Minibinder variants against a MerR family regulator

The target was a DNA-binding transcriptional regulator of the MerR family from Fulvimarina manganoxydans, possibly one domain of the protein.

Target sequence: MDVRGARKSGMLKIGEVAALLRTTPRTLLYYEEQGIIRPAKTSGGTRMFSDMDIRRFAVAYELAGLGVSIRAIRELTAVVETETSPQEAARKLSVMLDGLQDDIRARVKQLERISGDIAEAHRWLEEVGEGENAGVSDGLTIGEAEAATRPILSLIVHQPGAIEDMGKETNSRD

Starting binder: MKKKRKELLKFLKEFAKNILEAEDEGEGDEDEVNAQFSFLAIVLFILIFFRDPDEEDEEEDELFELFLELWIRRRRR

Folding the sequences together gives this model.
Amino acid sequence: MDVRGARKSGMLKIGEVAALLRTTPRTLLYYEEQGIIRPAKTSGGTRMFSDMDIRRFAVAYELAGLGVSIRAIRELTAVVETETSPQEAARKLSVMLDGLQDDIRARVKQLERISGDIAEAHRWLEEVGEGENAGVSDGLTIGEAEAATRPILSLIVHQPGAIEDMGKETNSRD
Amino acid sequence: MKKKRKELLKFLKEFAKNILEAEDEGEGDEDEVNAQFSFLAIVLFILIFFRDPDEEDEEEDELFELFLELWIRRRRR
């Protein structure tokens, strides 16, 4: 049975789903733990993923990539599962989509701040280069150096794993 | 309601095919293609939760096949 036929029949094991979706079994188990997907289990305890499990995972994973929290995704999922009327489900989903829009707006503001930090760092680097060409008498004050490095340090803090090299810096005043 | 849903599904299928064609030709604005894919994902998330559990829908199945193809292609980058 090929992968497409196994998917339609609800016969895919976790490793096959992870390979199909270019993700990991750990991620799939996390989404099961959160209640977003609910694969069936055989009598031997093996998880068998249905086509619906795959659809729910893929769209939920994409929403998480847009910045929607896993909690919000779970709450949206739960609304339909506990729903008593289509009108009430639509109202709750509308409220949750409004919240999503607000979260995205907040993320855009954060990205705009990071862009501004990069622009400040770029200006500082240009000034350092011009000062070197113009001679040594135009050196930076301590306050100017600290202000110019803050945007670069902010970029480093926002990148997981980038902090490993920060321990080499020494504070000349302390 | 079911009639409007079927019309929506047909529209979304064509929308997904256009995204796929734009990626195959390599001529589309990458930011626009990304936004179109995100819109598709949001609408599909909503459709999953308003699905009639008693009704199989071949149009929805075909739409999700197109979505998964696009989704997998985008993860190759």

Every structure and every statement about binding here came from computed predictions, and none was measured.

The first mutant had leucine in place of Val33, a residue in the binder's second helix with no lasting target contact. The prediction was that, if tested, it should come out ahead of the starting design. Leu33 made no lasting contact either, while binder Ile48 shifted from target Val59 to Met52 and binder Arg51 moved away from the like-charged target Arg55. The benefit was probably indirect, perhaps because leucine suits a helix better than valine. This mutant became the reference, the design on which further replacements were made.

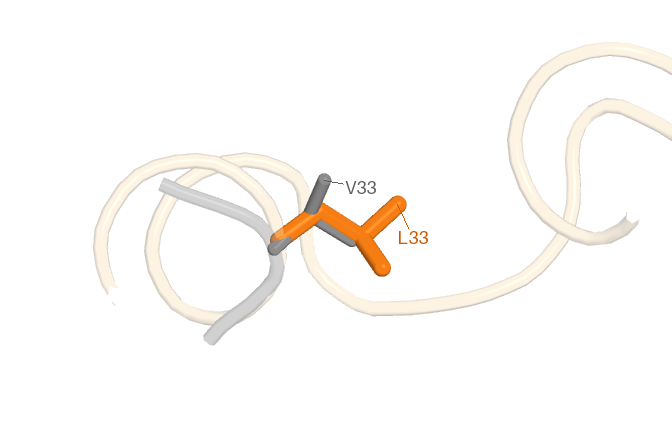
Leucine in place of Val33, with no target residue near enough to draw; close-ups show the old side chain in gray, the new one in orange and target residues in blue. In every panel, a dashed line is a polar contact in that particular model; the discussion ignores those that don't recur across predictions.

Isoleucine went in place of Glu65, in the binder's third helix, which formed salt bridges with target Arg4 and Arg7 and lay near Asp51. Due to this replacement, the predicted interaction was undermined. Ile65 held no stable contact, and binder Asp61 and Leu68 lost touch with target Lys8 and Ile54, respectively. A greasy, branched side chain may have been ill suited to this charged neighborhood.

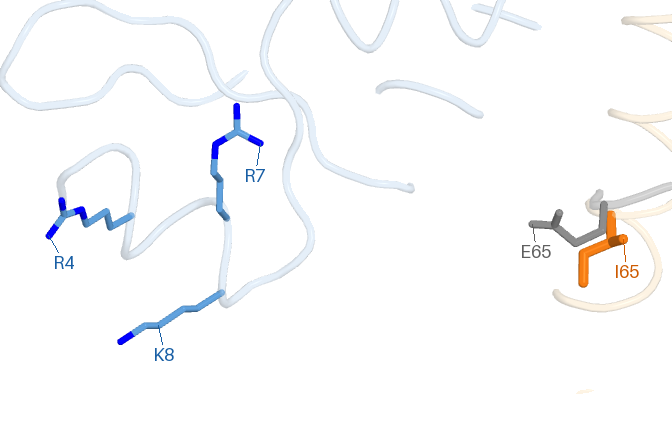
Isoleucine in place of Glu65, with target Arg4, Arg7 and Lys8.

The next mutant had aspartate in place of Leu68, which rested against target Ile54. The prediction suggested that this might render the binder far less potent than the reference. No reliable bound arrangement emerged, plausibly because a charged group was a poor partner for the hydrocarbon side chain of Ile54.

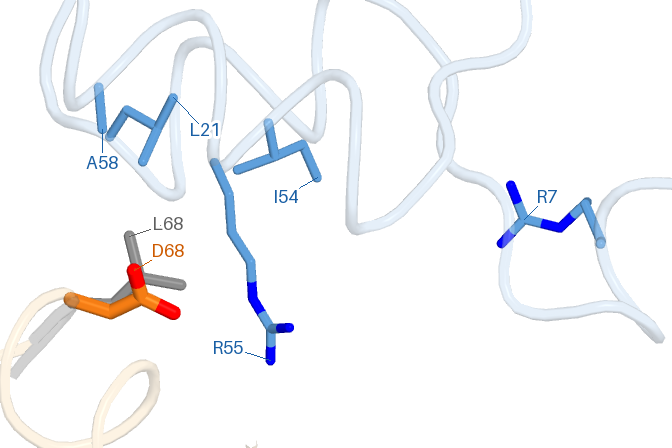
Aspartate in place of Leu68, with target Leu21, Ile54, Arg55 and Ala58.

Phenylalanine was put in place of Ala41, which sat against target Glu62 from the binder's second helix. This form was predicted to grip the target far less tightly. The model could not place it with any certainty, and the ring was probably too large for a spot where the helix ran close to the target.

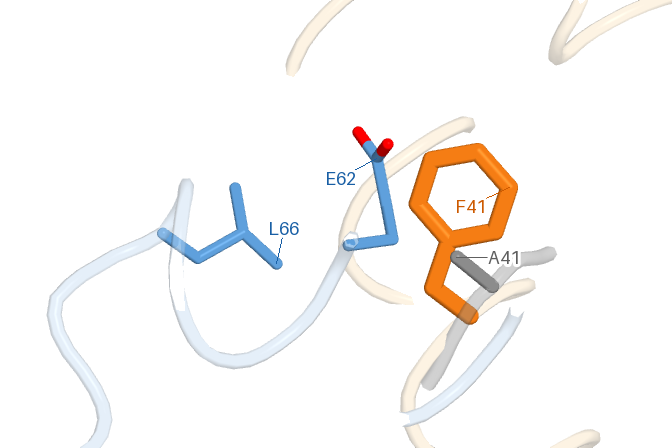
Phenylalanine in place of Ala41, with target Glu62 and Leu66.

Another mutant carried glutamine in place of Ile72, a third-helix residue that leaned on Arg22 in a target loop. Against the reference, its predicted binding was judged much worse. There was no dependable complex to inspect, but isoleucine may have covered the nonpolar stem of the arginine in a way that polar glutamine could not.

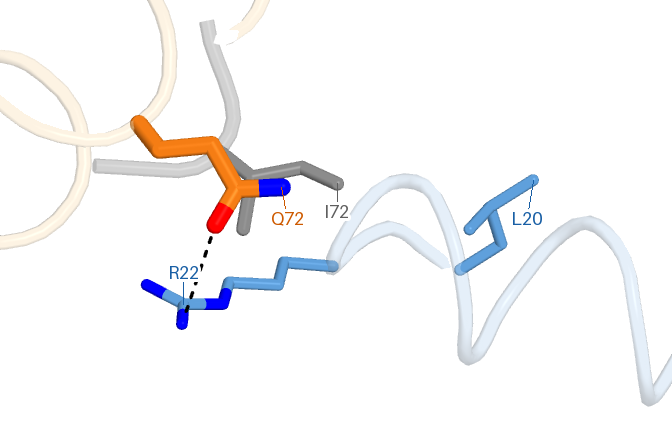
Glutamine in place of Ile72, with target Leu20 and Arg22.

Isoleucine was tried in place of Leu68, the binder residue lying against target Ile54. The computed verdict was an impaired binder. Ile68 only grazed target Ile54 and Ala58, and the salt bridge from binder Glu60 to target Arg55 disappeared. The loss was milder than with aspartate, suggesting that the site favored both nonpolar character and the particular shape of leucine.

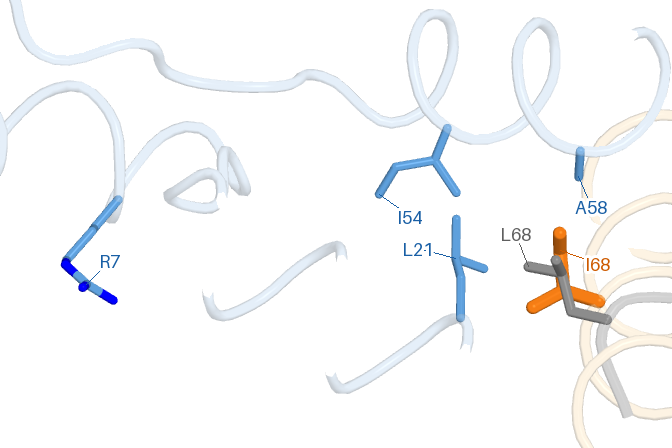
Isoleucine in place of Leu68, with target Leu21, Ile54 and Ala58.

Arginine went in place of Phe45, whose ring nestled among target Val59, Leu63, Ile73, Leu76 and Thr77. If tested, this mutant was expected to finish far behind the reference. It gave no trustworthy binding mode. The likely cause was the cost of burying a positive charge in a mostly hydrophobic pocket while giving up the ring that had filled it.

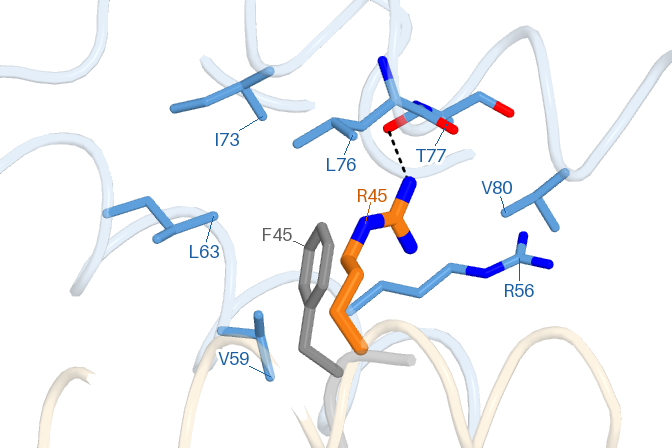
Arginine in place of Phe45, with target Val59, Leu63, Ile73, Leu76 and Thr77.

The next replacement was leucine in place of Phe67, which lay over Ala58 and Val59 on a target helix. With this change, the modelled interaction was severely weakened, and the binder's position became uncertain. Hydrophobicity alone was apparently insufficient here, and these small target residues may have needed the reach and flat face of a ring to cover them.

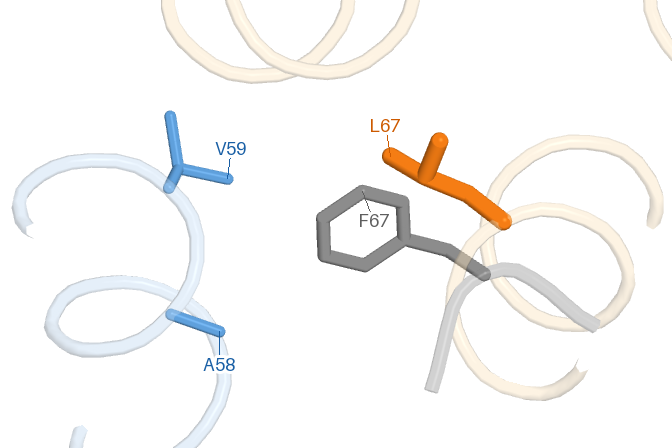
Leucine in place of Phe67, with target Ala58 and Val59.

Isoleucine was put in place of Leu44, a second-helix residue that only brushed target Val59. According to the model, this could leave the binder much less potent than the reference. No convincing complex formed, which so light a contact did not explain. Isoleucine branches next to the backbone and may have disturbed the helix or the binder's own core.

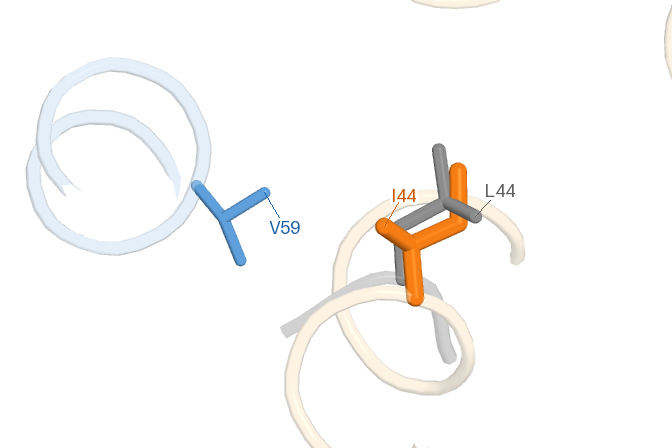
Isoleucine in place of Leu44, with target Val59.

Phenylalanine went in place of Trp71, in the third helix, which touched target Leu21, Phe57, Ala58 and Tyr61 and hydrogen-bonded to the backbone of Ala58. This form was predicted to hold the target more tightly. Phe71 stayed against Leu21, Ala58 and Tyr61 but gave up Phe57 and the hydrogen bond. The smaller ring may simply have fitted more comfortably, though no new contact accounted for the gain. This mutant became the reference.

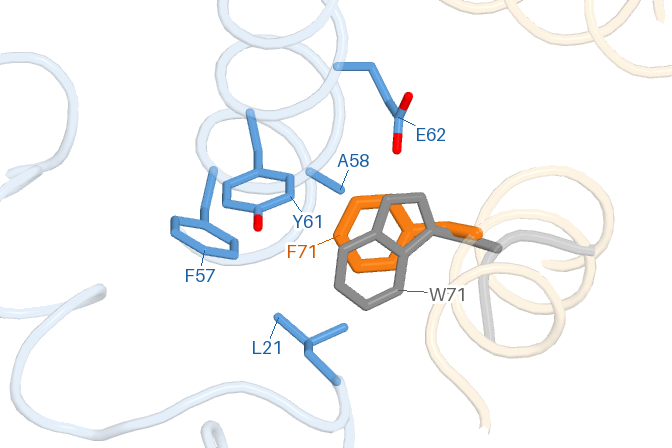
Phenylalanine in place of Trp71, with target Leu21, Phe57, Ala58 and Tyr61.

Aspartate was then tried in place of Phe71, the ring seated against target Leu21, Ala58 and Tyr61. Compared with the reference, its computed binding was judged far worse. The model found no credible way to dock it. A short, charged side chain presumably left bare the hydrophobic patch that either aromatic residue had covered.

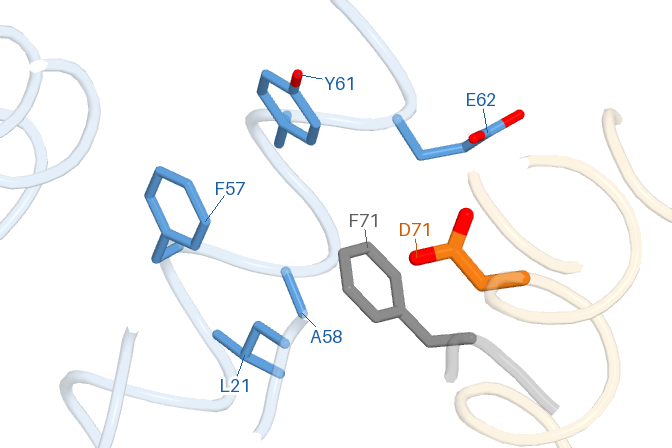
Aspartate in place of Phe71, with target Leu21, Ala58 and Tyr61.

Another mutant had valine in place of Leu44, which was still only lightly touching target Val59. The predicted verdict was a weaker binder. Val44 kept that faint contact, but binder Ile48 came away from target Arg56. Valine and isoleucine both branch next to the backbone, so leucine may have supported the helix better than either, although the contacts did not show why isoleucine cost more.

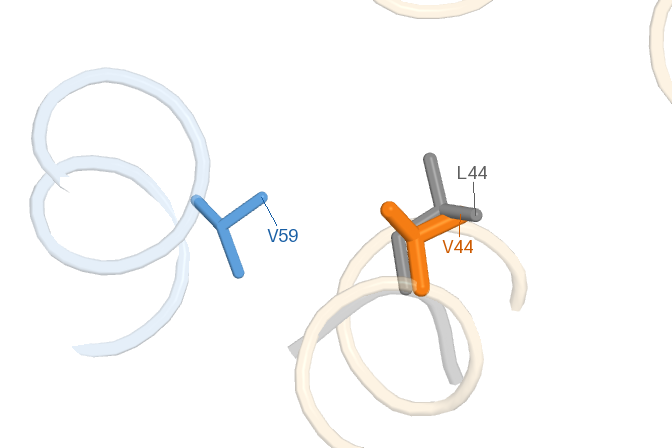
Valine in place of Leu44, with target Val59.

Arginine went in place of Lys10, a residue in the binder's first helix that did not consistently touch the target. If tested, this mutant was expected to come out about level with the reference. Arg10 also stayed clear, and exchanging positive residues away from the interface probably changed little. Lysine was kept.

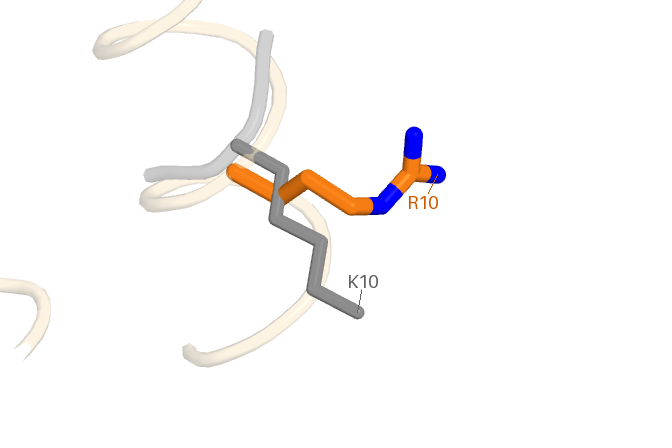
Arginine in place of Lys10, with no target residue near enough to draw.

Aspartate was put in place of Glu65, which in this reference paired with target Arg7 and lay near the like-charged Asp51. The predicted interaction was essentially undisturbed by the replacement. Asp65 had no lasting target contact, so the salt bridge itself seemed dispensable. Given the earlier isoleucine result, an acidic or at least polar residue may have been what mattered. Glutamate stayed.

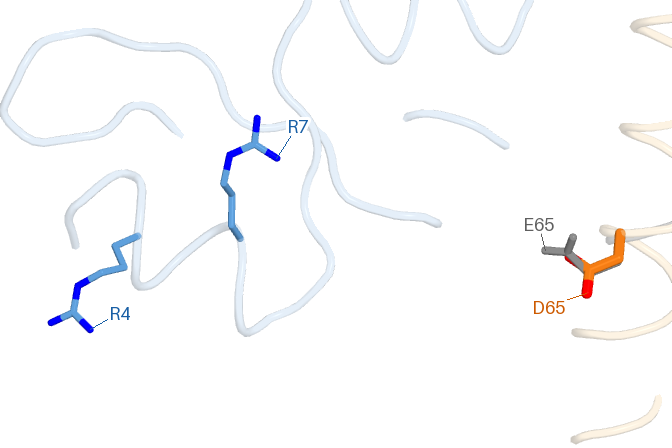
Aspartate in place of Glu65, with target Arg4 and Arg7.

The next mutant had valine in place of Phe49, a second-helix residue that pressed against target Thr77 and Val80. The prediction suggested that this might make the binder more potent than the reference. Val49 only skimmed target Leu76, Val80 and Ala89. Binder Ile48 lost its contact with target Arg55, and binder Glu65 no longer lay near target Asp51. Removing a bulky ring may have let the helix settle better, but the contacts gave no clear explanation. This mutant became the reference.

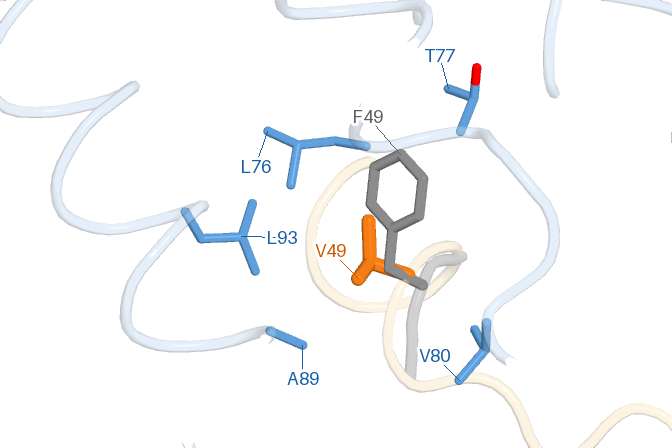
Valine in place of Phe49, with target Leu76, Thr77, Val80 and Ala89.

Threonine went in place of Ala41, the small binder residue against target Glu62. This form was predicted to grip the target about as tightly as the reference. Thr41 kept Glu62 and also reached target Val59 and Leu63, without evident benefit. The site apparently had room for a modest side chain, though not for phenylalanine. Alanine was retained.

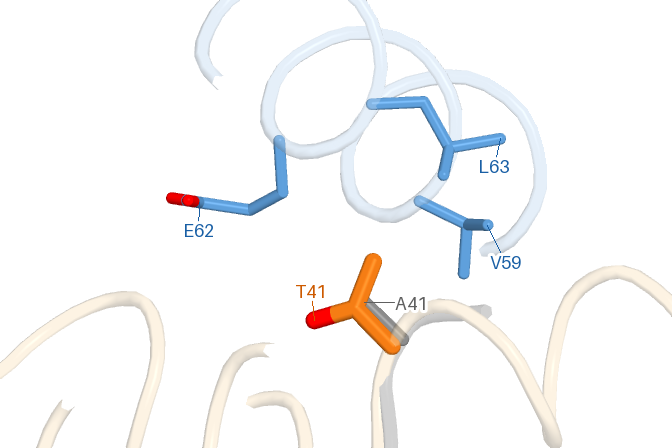
Threonine in place of Ala41, with target Val59, Glu62 and Leu63.

The best design overall combined leucine in place of Val33, phenylalanine in place of Trp71 and valine in place of Phe49. Its predicted binding was far better than that of the starting design, and its interface was modelled with confidence.

Final binder: MKKKRKELLKFLKEFAKNILEAEDEGEGDEDELNAQFSFLAIVLFILIVFRDPDEEDEEEDELFELFLELFIRRRRR

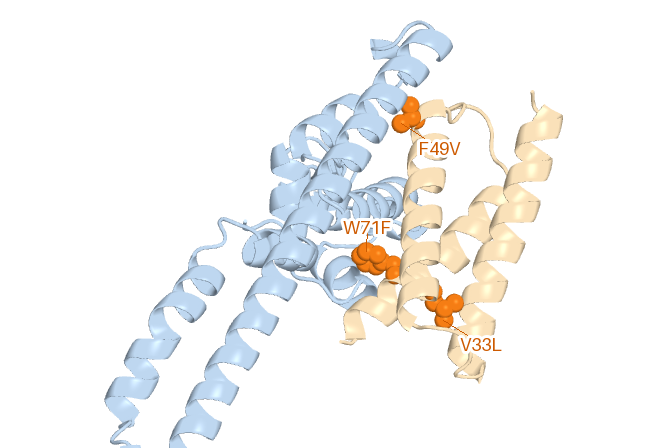
The whole final complex, with the target in pale blue, the binder in pale orange and the side chains that differ from the start as orange spheres.

Overall, the predictions favored a largely hydrophobic face formed by the binder's second and third helices. On the second, they favored Phe45 in the pocket lined by target Val59, Leu63, Ile73 and Leu76, alanine or threonine at position 41, leucine at 33 and 44, and valine over phenylalanine at 49. On the third, they favored Phe67 over target Ala58 and Val59, Leu68 against target Ile54, Phe71 against target Leu21, Ala58 and Tyr61, Ile72 beside target Arg22, and an acidic residue at 65. The final model also had binder Ser38 hydrogen-bonded to target Glu62, binder Asp61 paired with target Arg55, and binder Arg75 hydrogen-bonded to target Tyr61 and the Arg22 backbone, although those binder positions were never varied.

The predictions disfavored charged residues at binder positions 45, 68 and 71, glutamine at 72, a bulky ring at 41, leucine at 67, and branching next to the backbone at 44, 65 and 68. Fit appeared to count for more than added contact, since smaller side chains at 49 and 71 improved predicted binding while touching the target less.